Editing a nanobody against an ABC transporter permease

The target was an ABC transporter permease, or possibly one domain of it: MPRTLADIKRALDSNLGKRLMLKANGGRRKTIERSGVLAETYPSVFVIELDQEENAFERVSYSYADILTETVQITFYEDTSGSIALS

The starting nanobody, numbered sequentially rather than by an antibody scheme, was: EVQLQASGGGLVQAGGSLRLSCAASRSISSLFYMGWYRQAPGKQRELVASILRSGRTMYPDSVKGRFAISRDNAENTVYLQMNSLKPEDTAVYYCNTYLSRDEDFWGQGTQVTVSS

Folding the sequences together gives this model.
């Protein structure tokens, strides 16, 4: 069965605070790969706090539709549901 | 390299409290992430609290409102305050950090046992 936006939000809500790898389009069609932590989930968007060099903080947000369309891809490092994050 | 030393576990009656400590061998103010995990026999390790360098704290629903993670940069230590403990909280508790996607560091576990 295809995933819905509600299913995606439920999955992210269950992984709040976990380490993740983010793959996303970075302006001008570049793909970016960043690590971070799922910091917040809201009704329509979620927020990742990106792992940066010492004393730097970067936060990015995406919609759940961005996951559904695979515009952004999230892989959790130590997901208790059996996923293994590539480290 | 980061060495982590977890302590503070013990035996406590249901409804009781414990405070776990995780001392780090380097300044915790430079660490992006500190997490507490637990593992009960026959179960997978699960996250119970995390704290980011920004100060943001995060908890799964199973412990939200009962557990609180905090850090003390002067003592180079991260704490887990556990209140209203239940028998299902019985587990070995581990603290964790990382420096890069390939450099995970784990403390030795500390046993928490909650009797009814």
């Amino acid at each position: 069965m295809p995933r819905t936006l509600a299913d995606i939000k439920r999955a992210l809500d269950s992984n709040l605070g976990k380490r993740l790898m983010l793959k996303a389009n970075g302006g001008r069609r570049k793909t970016i790969e960043r690590s971070g932590v799922l910091a917040e989930t809201y009704p329509s968007v979620f927020v990742i706090e990106l792992d940066q060099e010492e004393n730097a903080f970067e936060r990015v947000s995406y919609s759940y539709a961005d996951i559904l369309t695979e515009t952004v891809q999230i892989t959790f490092y130590e997901d208790t549901s059996g996923s293994i994050a590539l480290s | 390299e980061v060495q982590l030393q977890a302590s503070g576990g013990g035996l406590v009656q249901a409804g009781g409290s414990l405070r776990l400590s995780c001392a780090a061998s380097r300044s915790i103010s430079s660490l992006f992430y500190m997490g507490w995990y637990r593992q009960a026999p026959g179960k997978q390790r699960e996250l119970v609290a995390s704290i980011l360098r920004s100060g943001r704290t995060m908890y799964p629903d199973s412990v939200k409102g009962r557990f609180a993670i905090s850090r003390d940069n002067a003592e180079n230590t991260v704490y887990l305050q556990m209140n209203s403990l239940k028998p299902e909280d019985t587990a070995v508790y581990y603290c964790n950090t990382y420096l890069s996607r390939d450099e995970d560091f784990w403390g030795q576990g500390t046993q928490v046992t909650v009797s009814s």

Every structure and outcome that follows was predicted by a model, and none was checked by experiment.

The first step was S30L+Y33E, both in CDR1, and it ranked far lower than the starting design. The binder's Ser30 had only grazed target Glu54, while its Tyr33 had rested against target Val37. The model could not place the variant with confidence. Putting a charge beside a hydrophobic valine may have been costly, but the two edits were not separated. The starting sequence remained the working design.

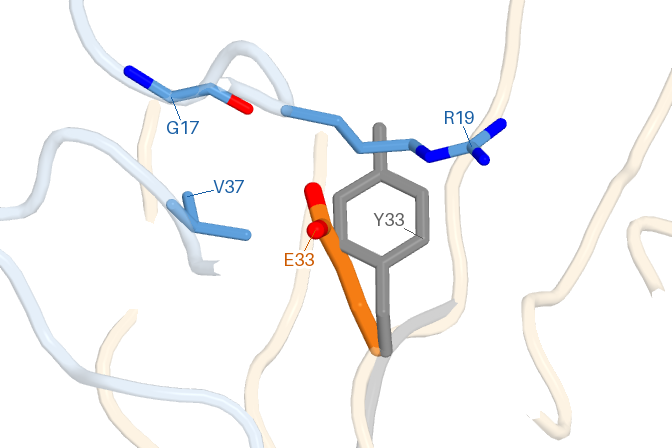
Y33E, laid onto the earlier pose, with the old side chain in gray, the new one in orange and target Gly17, Arg19 and Val37 in blue. Dashes in these pictures mark polar contacts in a single prediction; a bond that most other predictions lack is treated as absent in the text.

Next came M58Y in CDR2, which was predicted to bind worse. The binder's Met58 had lain across target Leu16, Gly17, Val37 and Ala39. A flexible methionine can adapt to such a patch more easily than a rigid ring, although no reliable pose emerged to show what the tyrosine did in this setting.

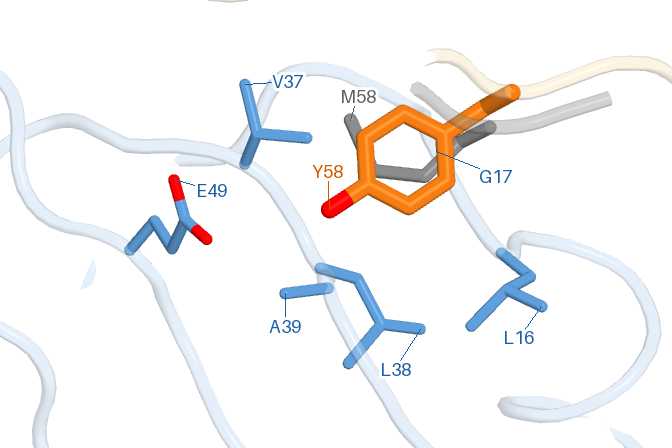
M58Y beside target Leu16, Gly17, Val37 and Ala39.

Moving to CDR3, Y98F+D104S was inferior by the score. Both original residues had engaged target Arg19, Tyr98 by packing and Asp104 through a salt bridge. The edits removed a hydroxyl and a negative charge together, and with the variant's placement uncertain, neither loss could be singled out.

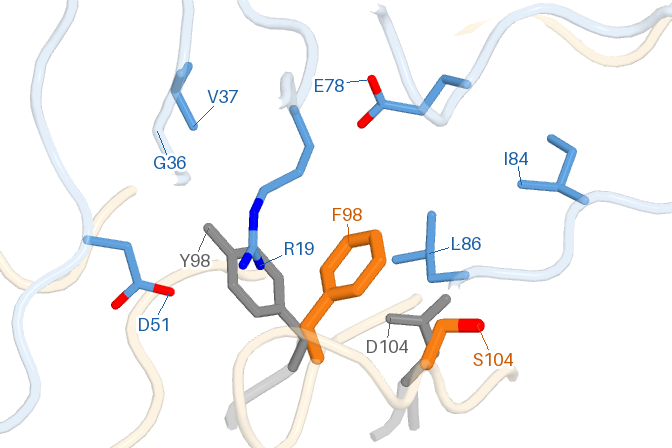
Y98F+D104S near target Arg19, Gly36, Val37 and Asp51.

With S30K+R53N, the nanobody was far less likely to bind, by the model. Its Arg53, in CDR2, had made a hydrogen bond to the backbone of target Glu53, while Ser30 had sat at the fringe of the interface. The shorter asparagine may have lacked the reach for that bond, but there was no dependable structure in which to check.

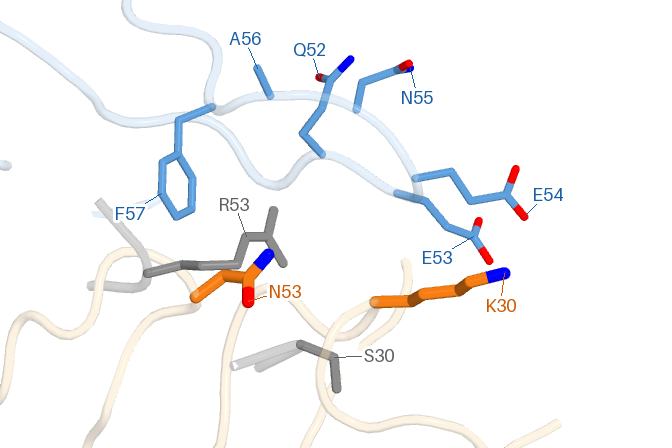
S30K+R53N near target Glu53, Glu54 and Phe57.

The single CDR1 edit F32L was predicted to bind much more weakly. The binder's Phe32 had covered a broad patch made of target Gly36, Val37, Glu49, Leu50 and Asp51. Leucine is also hydrophobic but smaller, and the model found no convincing pose for it. That suggested the starting design, still the working design, leaned heavily on this ring.

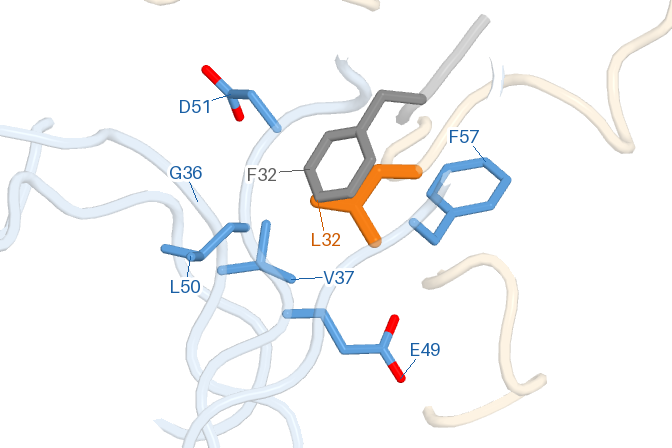
F32L against target Gly36, Val37, Glu49, Leu50, Asp51 and Phe57.

The following step, Y33W+D102E, ranked higher and became the working design. The binder's Trp33 kept the packing against target Val37 and added a hydrogen bond to the backbone of target Gly17. An indole offers both a broad face and an NH donor, which plausibly suited this spot. Elsewhere, binder Tyr98 gained a hydrogen bond to target Asp51. Position 102 in CDR3 made no lasting contact before or after, so the contacts pointed toward the tryptophan, though the gain belonged to the pair.

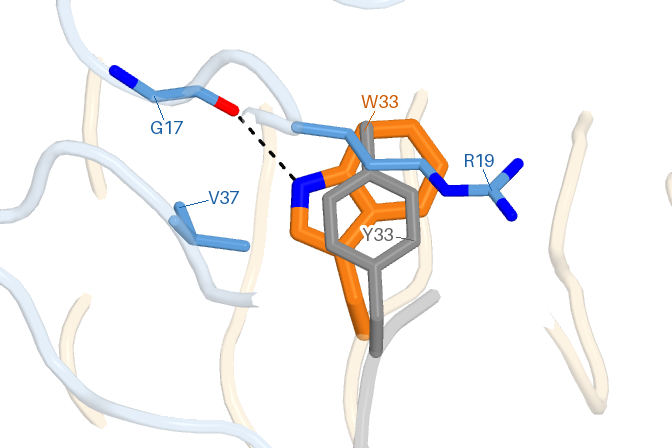
Y33W beside target Gly17, Arg19 and Val37.

On that background, R101L in CDR3 was predicted to bind worse. The binder's Arg101 had lain against target Met21 and Tyr77, and leucine kept both contacts while adding target Ser35. However, the bond from binder Tyr98 to target Asp51 disappeared. That loss, or the removal of a positive charge near acidic target residues, may have outweighed the extra packing.

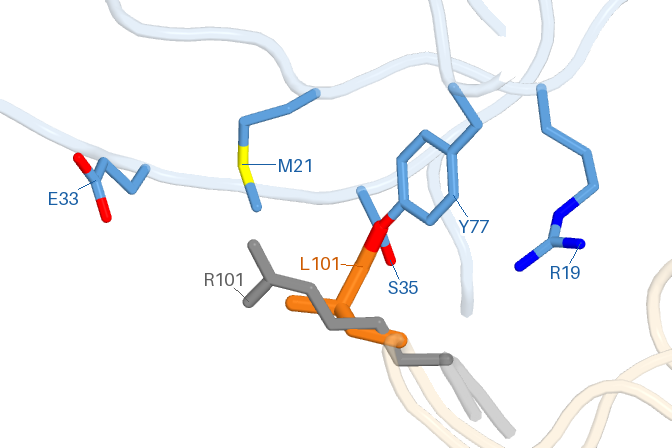
R101L near target Met21, Glu33, Ser35 and Tyr77.

Then two earlier edits returned together as F32L+M58Y, and the result was superior by the score. The binder's Leu32 kept target Val37, Glu49 and Asp51, let go of Gly36 and Leu50, and reached Phe57. Its Tyr58 lay against target Leu16, Gly17 and Ala39 and hydrogen-bonded to the Ala39 backbone. Further bonds formed from binder Arg56 to that same backbone, from binder Asn96 to target Arg19 and from binder Asp104 to target Tyr77, while some contacts with target Gly17 and Glu49 were lost.

Each edit had hurt when made alone in the starting design. They may have needed each other, or the Trp33 and Glu102 now present, and this step could not tell which. Both were carried forward.

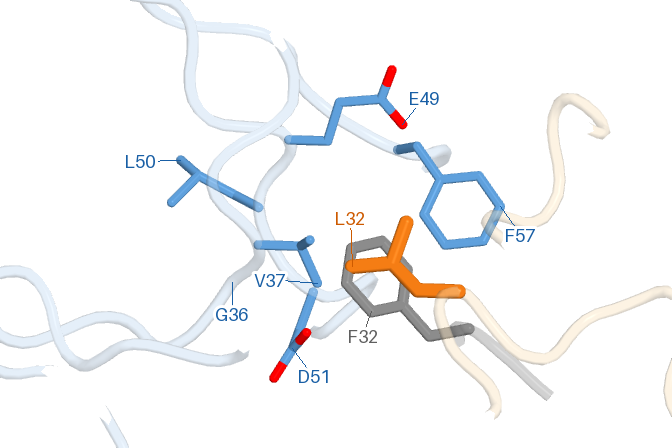
F32L among target Val37, Glu49, Asp51 and Phe57.

Restoring the original CDR1 with L32F+W33Y left the nanobody far less likely to bind, by the model. Its Leu32 had been touching target Phe57, and its Trp33 had been bonding to the target's Gly17 backbone while covering Arg19 and Val37. No trustworthy pose remained. As with M58Y alone, Tyr58 fared poorly alongside the original CDR1, which hinted that the two loops had to suit each other.

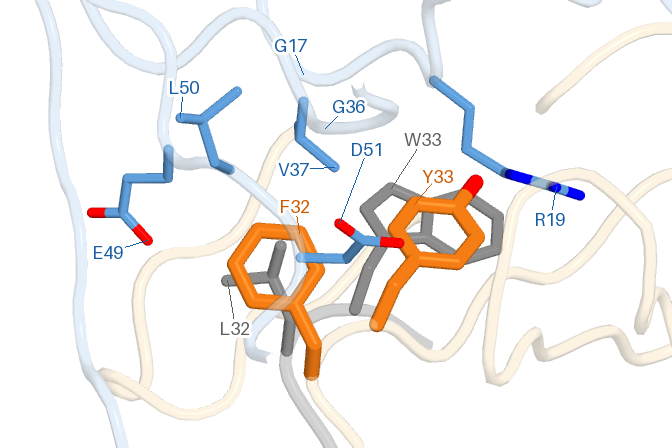
L32F+W33Y near target Gly17, Arg19, Val37 and Glu49.

Y58H+S100R ranked lower than the working design. The binder's His58 preserved the hydrogen bond to the backbone of target Ala39 but no longer packed against that residue, and binder Arg56 traded its own bond there for a salt bridge with target Glu40. Position 100 in CDR3 only brushed target Asp51 either way. The smaller ring may have covered the patch less well, though the added arginine could also have mattered.

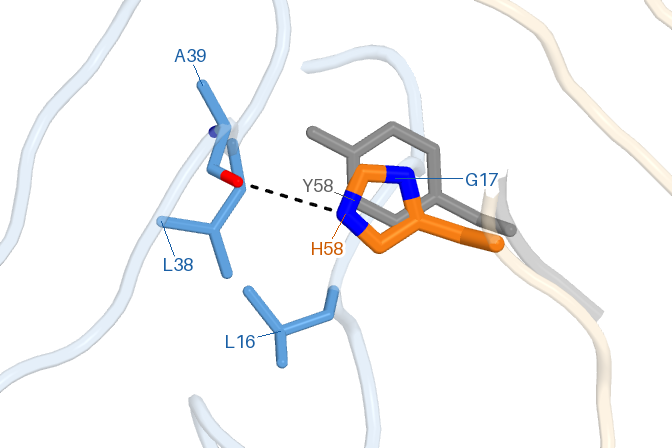
Y58H beside target Leu16, Gly17, Leu38 and Ala39.

For S100R+D104L, the prediction was much weaker binding. The binder's Asp104 had formed a salt bridge with target Arg19 and a hydrogen bond with target Tyr77, and a leucine side chain can make neither. That was a plausible cause, but the model could not settle on a pose, and S100R was again not tested alone.

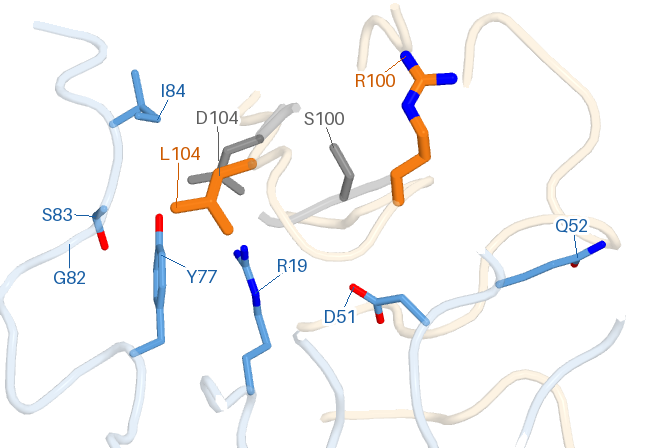
S100R+D104L, laid onto the earlier pose, near target Arg19, Asp51 and Tyr77.

Y98F, now made by itself, was predicted to bind more tightly and entered the working design. The binder's Tyr98 had lain against target Arg19 and Asp51, hydrogen-bonding to the latter. Phe98 kept target Arg19 and settled onto the strand formed by Ser35, Gly36 and Val37. The backbone of binder Arg101 also gained a bond to target Ser35, although binder Leu32 lost target Asp51 and binder Arg56 lost its bond to target Ala39. Removing the hydroxyl apparently freed the ring to pack in a way worth more than the hydrogen bond.

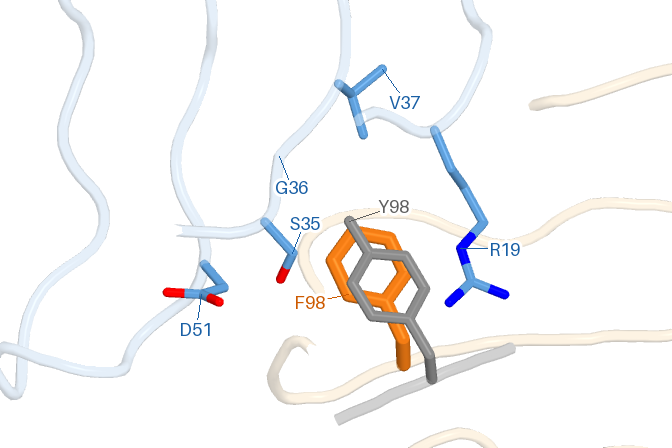
Y98F among target Arg19, Ser35, Gly36, Val37 and Asp51.

The next step, R101K, ranked about level with the working design, so arginine stayed. The binder's Lys101 kept the packing against target Met21 and the backbone bond to target Ser35. It added a salt bridge with target Glu33 and a backbone bond to target Asp51, yet these brought no clear gain. Either long, positive side chain seemed acceptable.

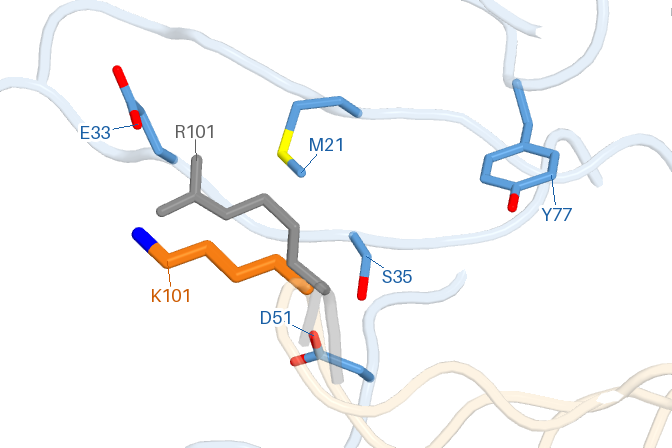
R101K near target Met21, Glu33, Ser35 and Asp51.

F98L was far inferior by the score. The binder's Leu98 still touched target Arg19, Ser35 and Gly36, but exchanged Val37 for Asp51. Its neighbors rearranged too: binder Asn96 lost its bond to target Arg19, binder Tyr37 and Thr97 bonded to that arginine instead, and binder Arg101 came off target Met21. A branched side chain was probably a poor substitute for a flat ring against this strand.

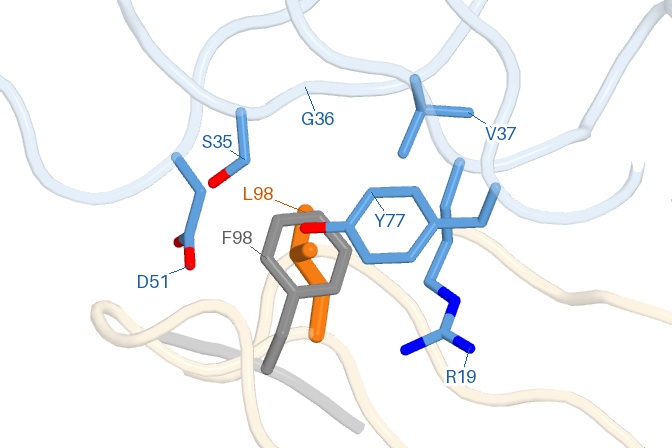
F98L beside target Arg19, Ser35, Gly36, Val37 and Asp51.

A larger ring at the same position, F98W, was predicted to bind far worse. The binder's Trp98 retained target Arg19, Ser35 and Gly36 but missed Val37. Meanwhile binder Leu32 shifted from target Phe57 toward Gly36 and Asp51, and the binder's framework Leu47 left target Lys18. Being aromatic was evidently not enough, and the indole may have been too bulky to let the rest of the interface seat as before.

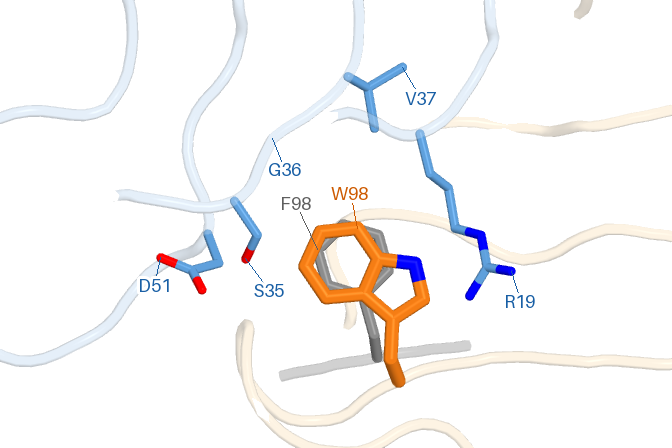
F98W against target Arg19, Ser35, Gly36 and Val37.

S50P+F98L ranked far lower. The binder's Ser50, in CDR2, had hydrogen-bonded to the backbone of target Gly17. Proline has no donor to offer and can distort a strand, but the variant could not be placed reliably. Because F98L alone had already been very costly, the proline's own effect remained unknown.

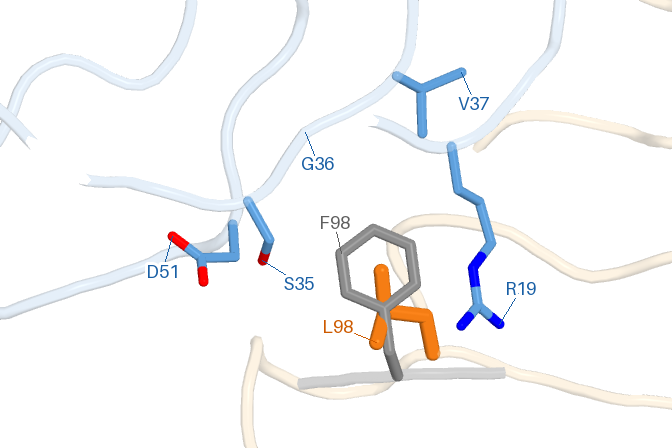
F98L near target Arg19, Ser35, Gly36 and Val37.

With F98Y+D104E, predicted binding was much weaker. The binder's restored Tyr98 left the target strand at Ser35 to Val37 and returned to Asp51. Its Glu104 kept the salt bridge with target Arg19 and added a bond to target Tyr77, but binder Leu32 and Arg53 both lost target Phe57. This agreed with the earlier preference for phenylalanine, although the longer acid may have contributed to the drop.

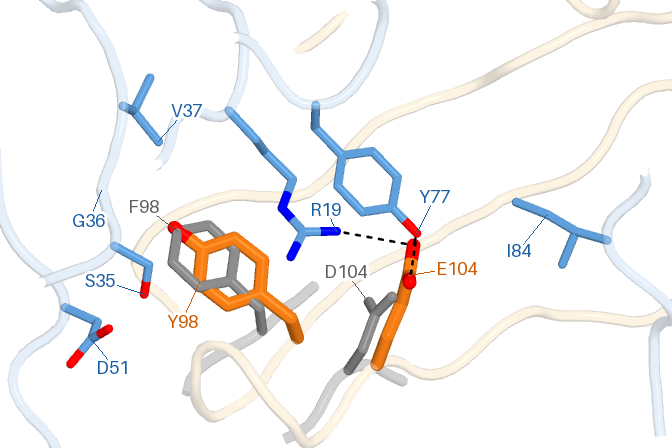
F98Y+D104E among target Arg19, Val37, Asp51 and Tyr77.

R53F+F98L made the nanobody far less likely to bind, by the model. Its Phe53 rested against target Phe57, as Arg53 had. Its Leu98 again missed target Val37, and the bonds from binder Asn96 to target Arg19 and from binder Arg101 to target Ser35 were lost. The pattern resembled F98L alone, and the new ring in CDR2 did not rescue it.

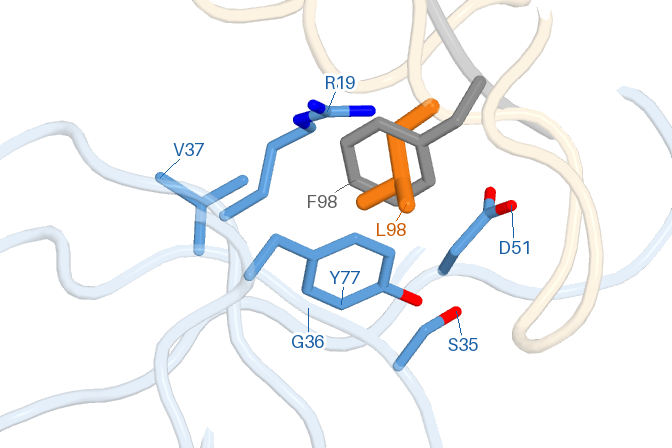
F98L with target Arg19, Ser35, Gly36, Val37 and Tyr77.

W33Y+T97Y came out far inferior by the score. The binder's Tyr33 still covered target Arg19 and Val37 but lacked the bond to the Gly17 backbone. In CDR3, Thr97 had only skimmed target Arg19, and Tyr97 found no stable partner. Binder contacts with target Phe57 and Lys18 also fell away. The missing bond fitted a role for Trp33, though extra bulk at position 97 could also have disturbed the loop.

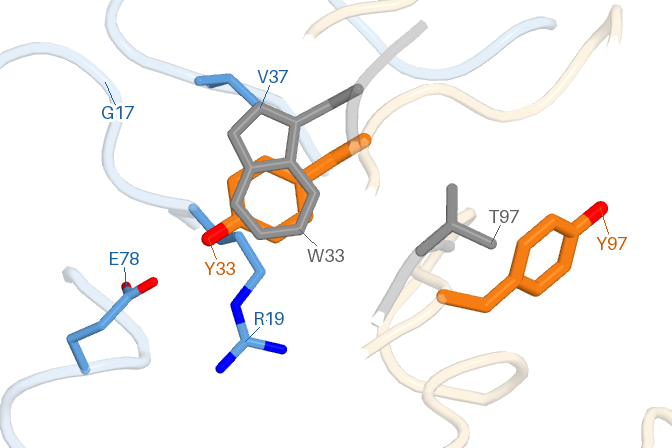
W33Y+T97Y near target Gly17, Arg19, Val37 and Glu78.

The best design overall was the working design reached with Y98F. It carried F32L+Y33W+M58Y+Y98F+D102E and ranked far higher than the start, with moderate confidence in its predicted interface.

Its sequence was: EVQLQASGGGLVQAGGSLRLSCAASRSISSLLWMGWYRQAPGKQRELVASILRSGRTYYPDSVKGRFAISRDNAENTVYLQMNSLKPEDTAVYYCNTFLSREEDFWGQGTQVTVSS

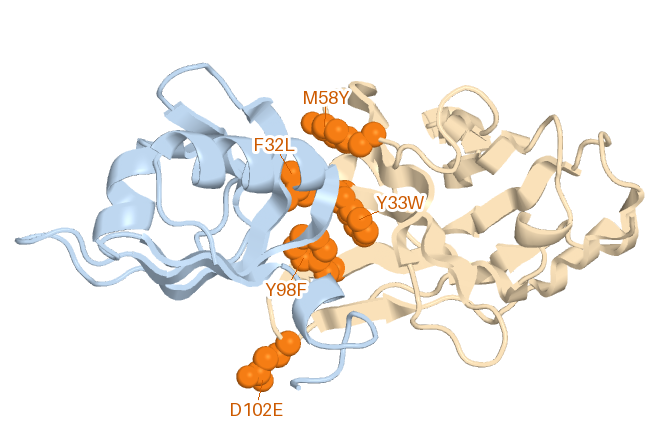
The whole final complex, with the target in pale blue, the binder in pale orange and the side chains changed from the start as orange spheres.

What, then, did this target want from a binder? The predictions favored hydrophobic cover around target Val37, together with hydrogen bonds to exposed target backbone. The clearest preference was for phenylalanine at binder position 98, where tyrosine, leucine and tryptophan all missed that valine and ranked lower. Tryptophan at binder position 33 and tyrosine at 58 each combined packing with a backbone bond, to target Gly17 and Ala39 respectively, and binder Leu32 reached target Phe57. These three were best treated as a set, since the edits at 32 and 58 each hurt alone and helped only together, with Trp33 in place.

Around that core, the favored binder kept Asp104 and Asn96 facing target Arg19, Ser50 bonding to the target's Gly17 backbone, and a long positive side chain at 101 beside target Met21. The predictions argued against leucine at binder position 101 and against changing the ring at 98. Less directly, because the evidence came from paired edits, they also argued against replacing the binder's Trp33 or removing its acid at 104.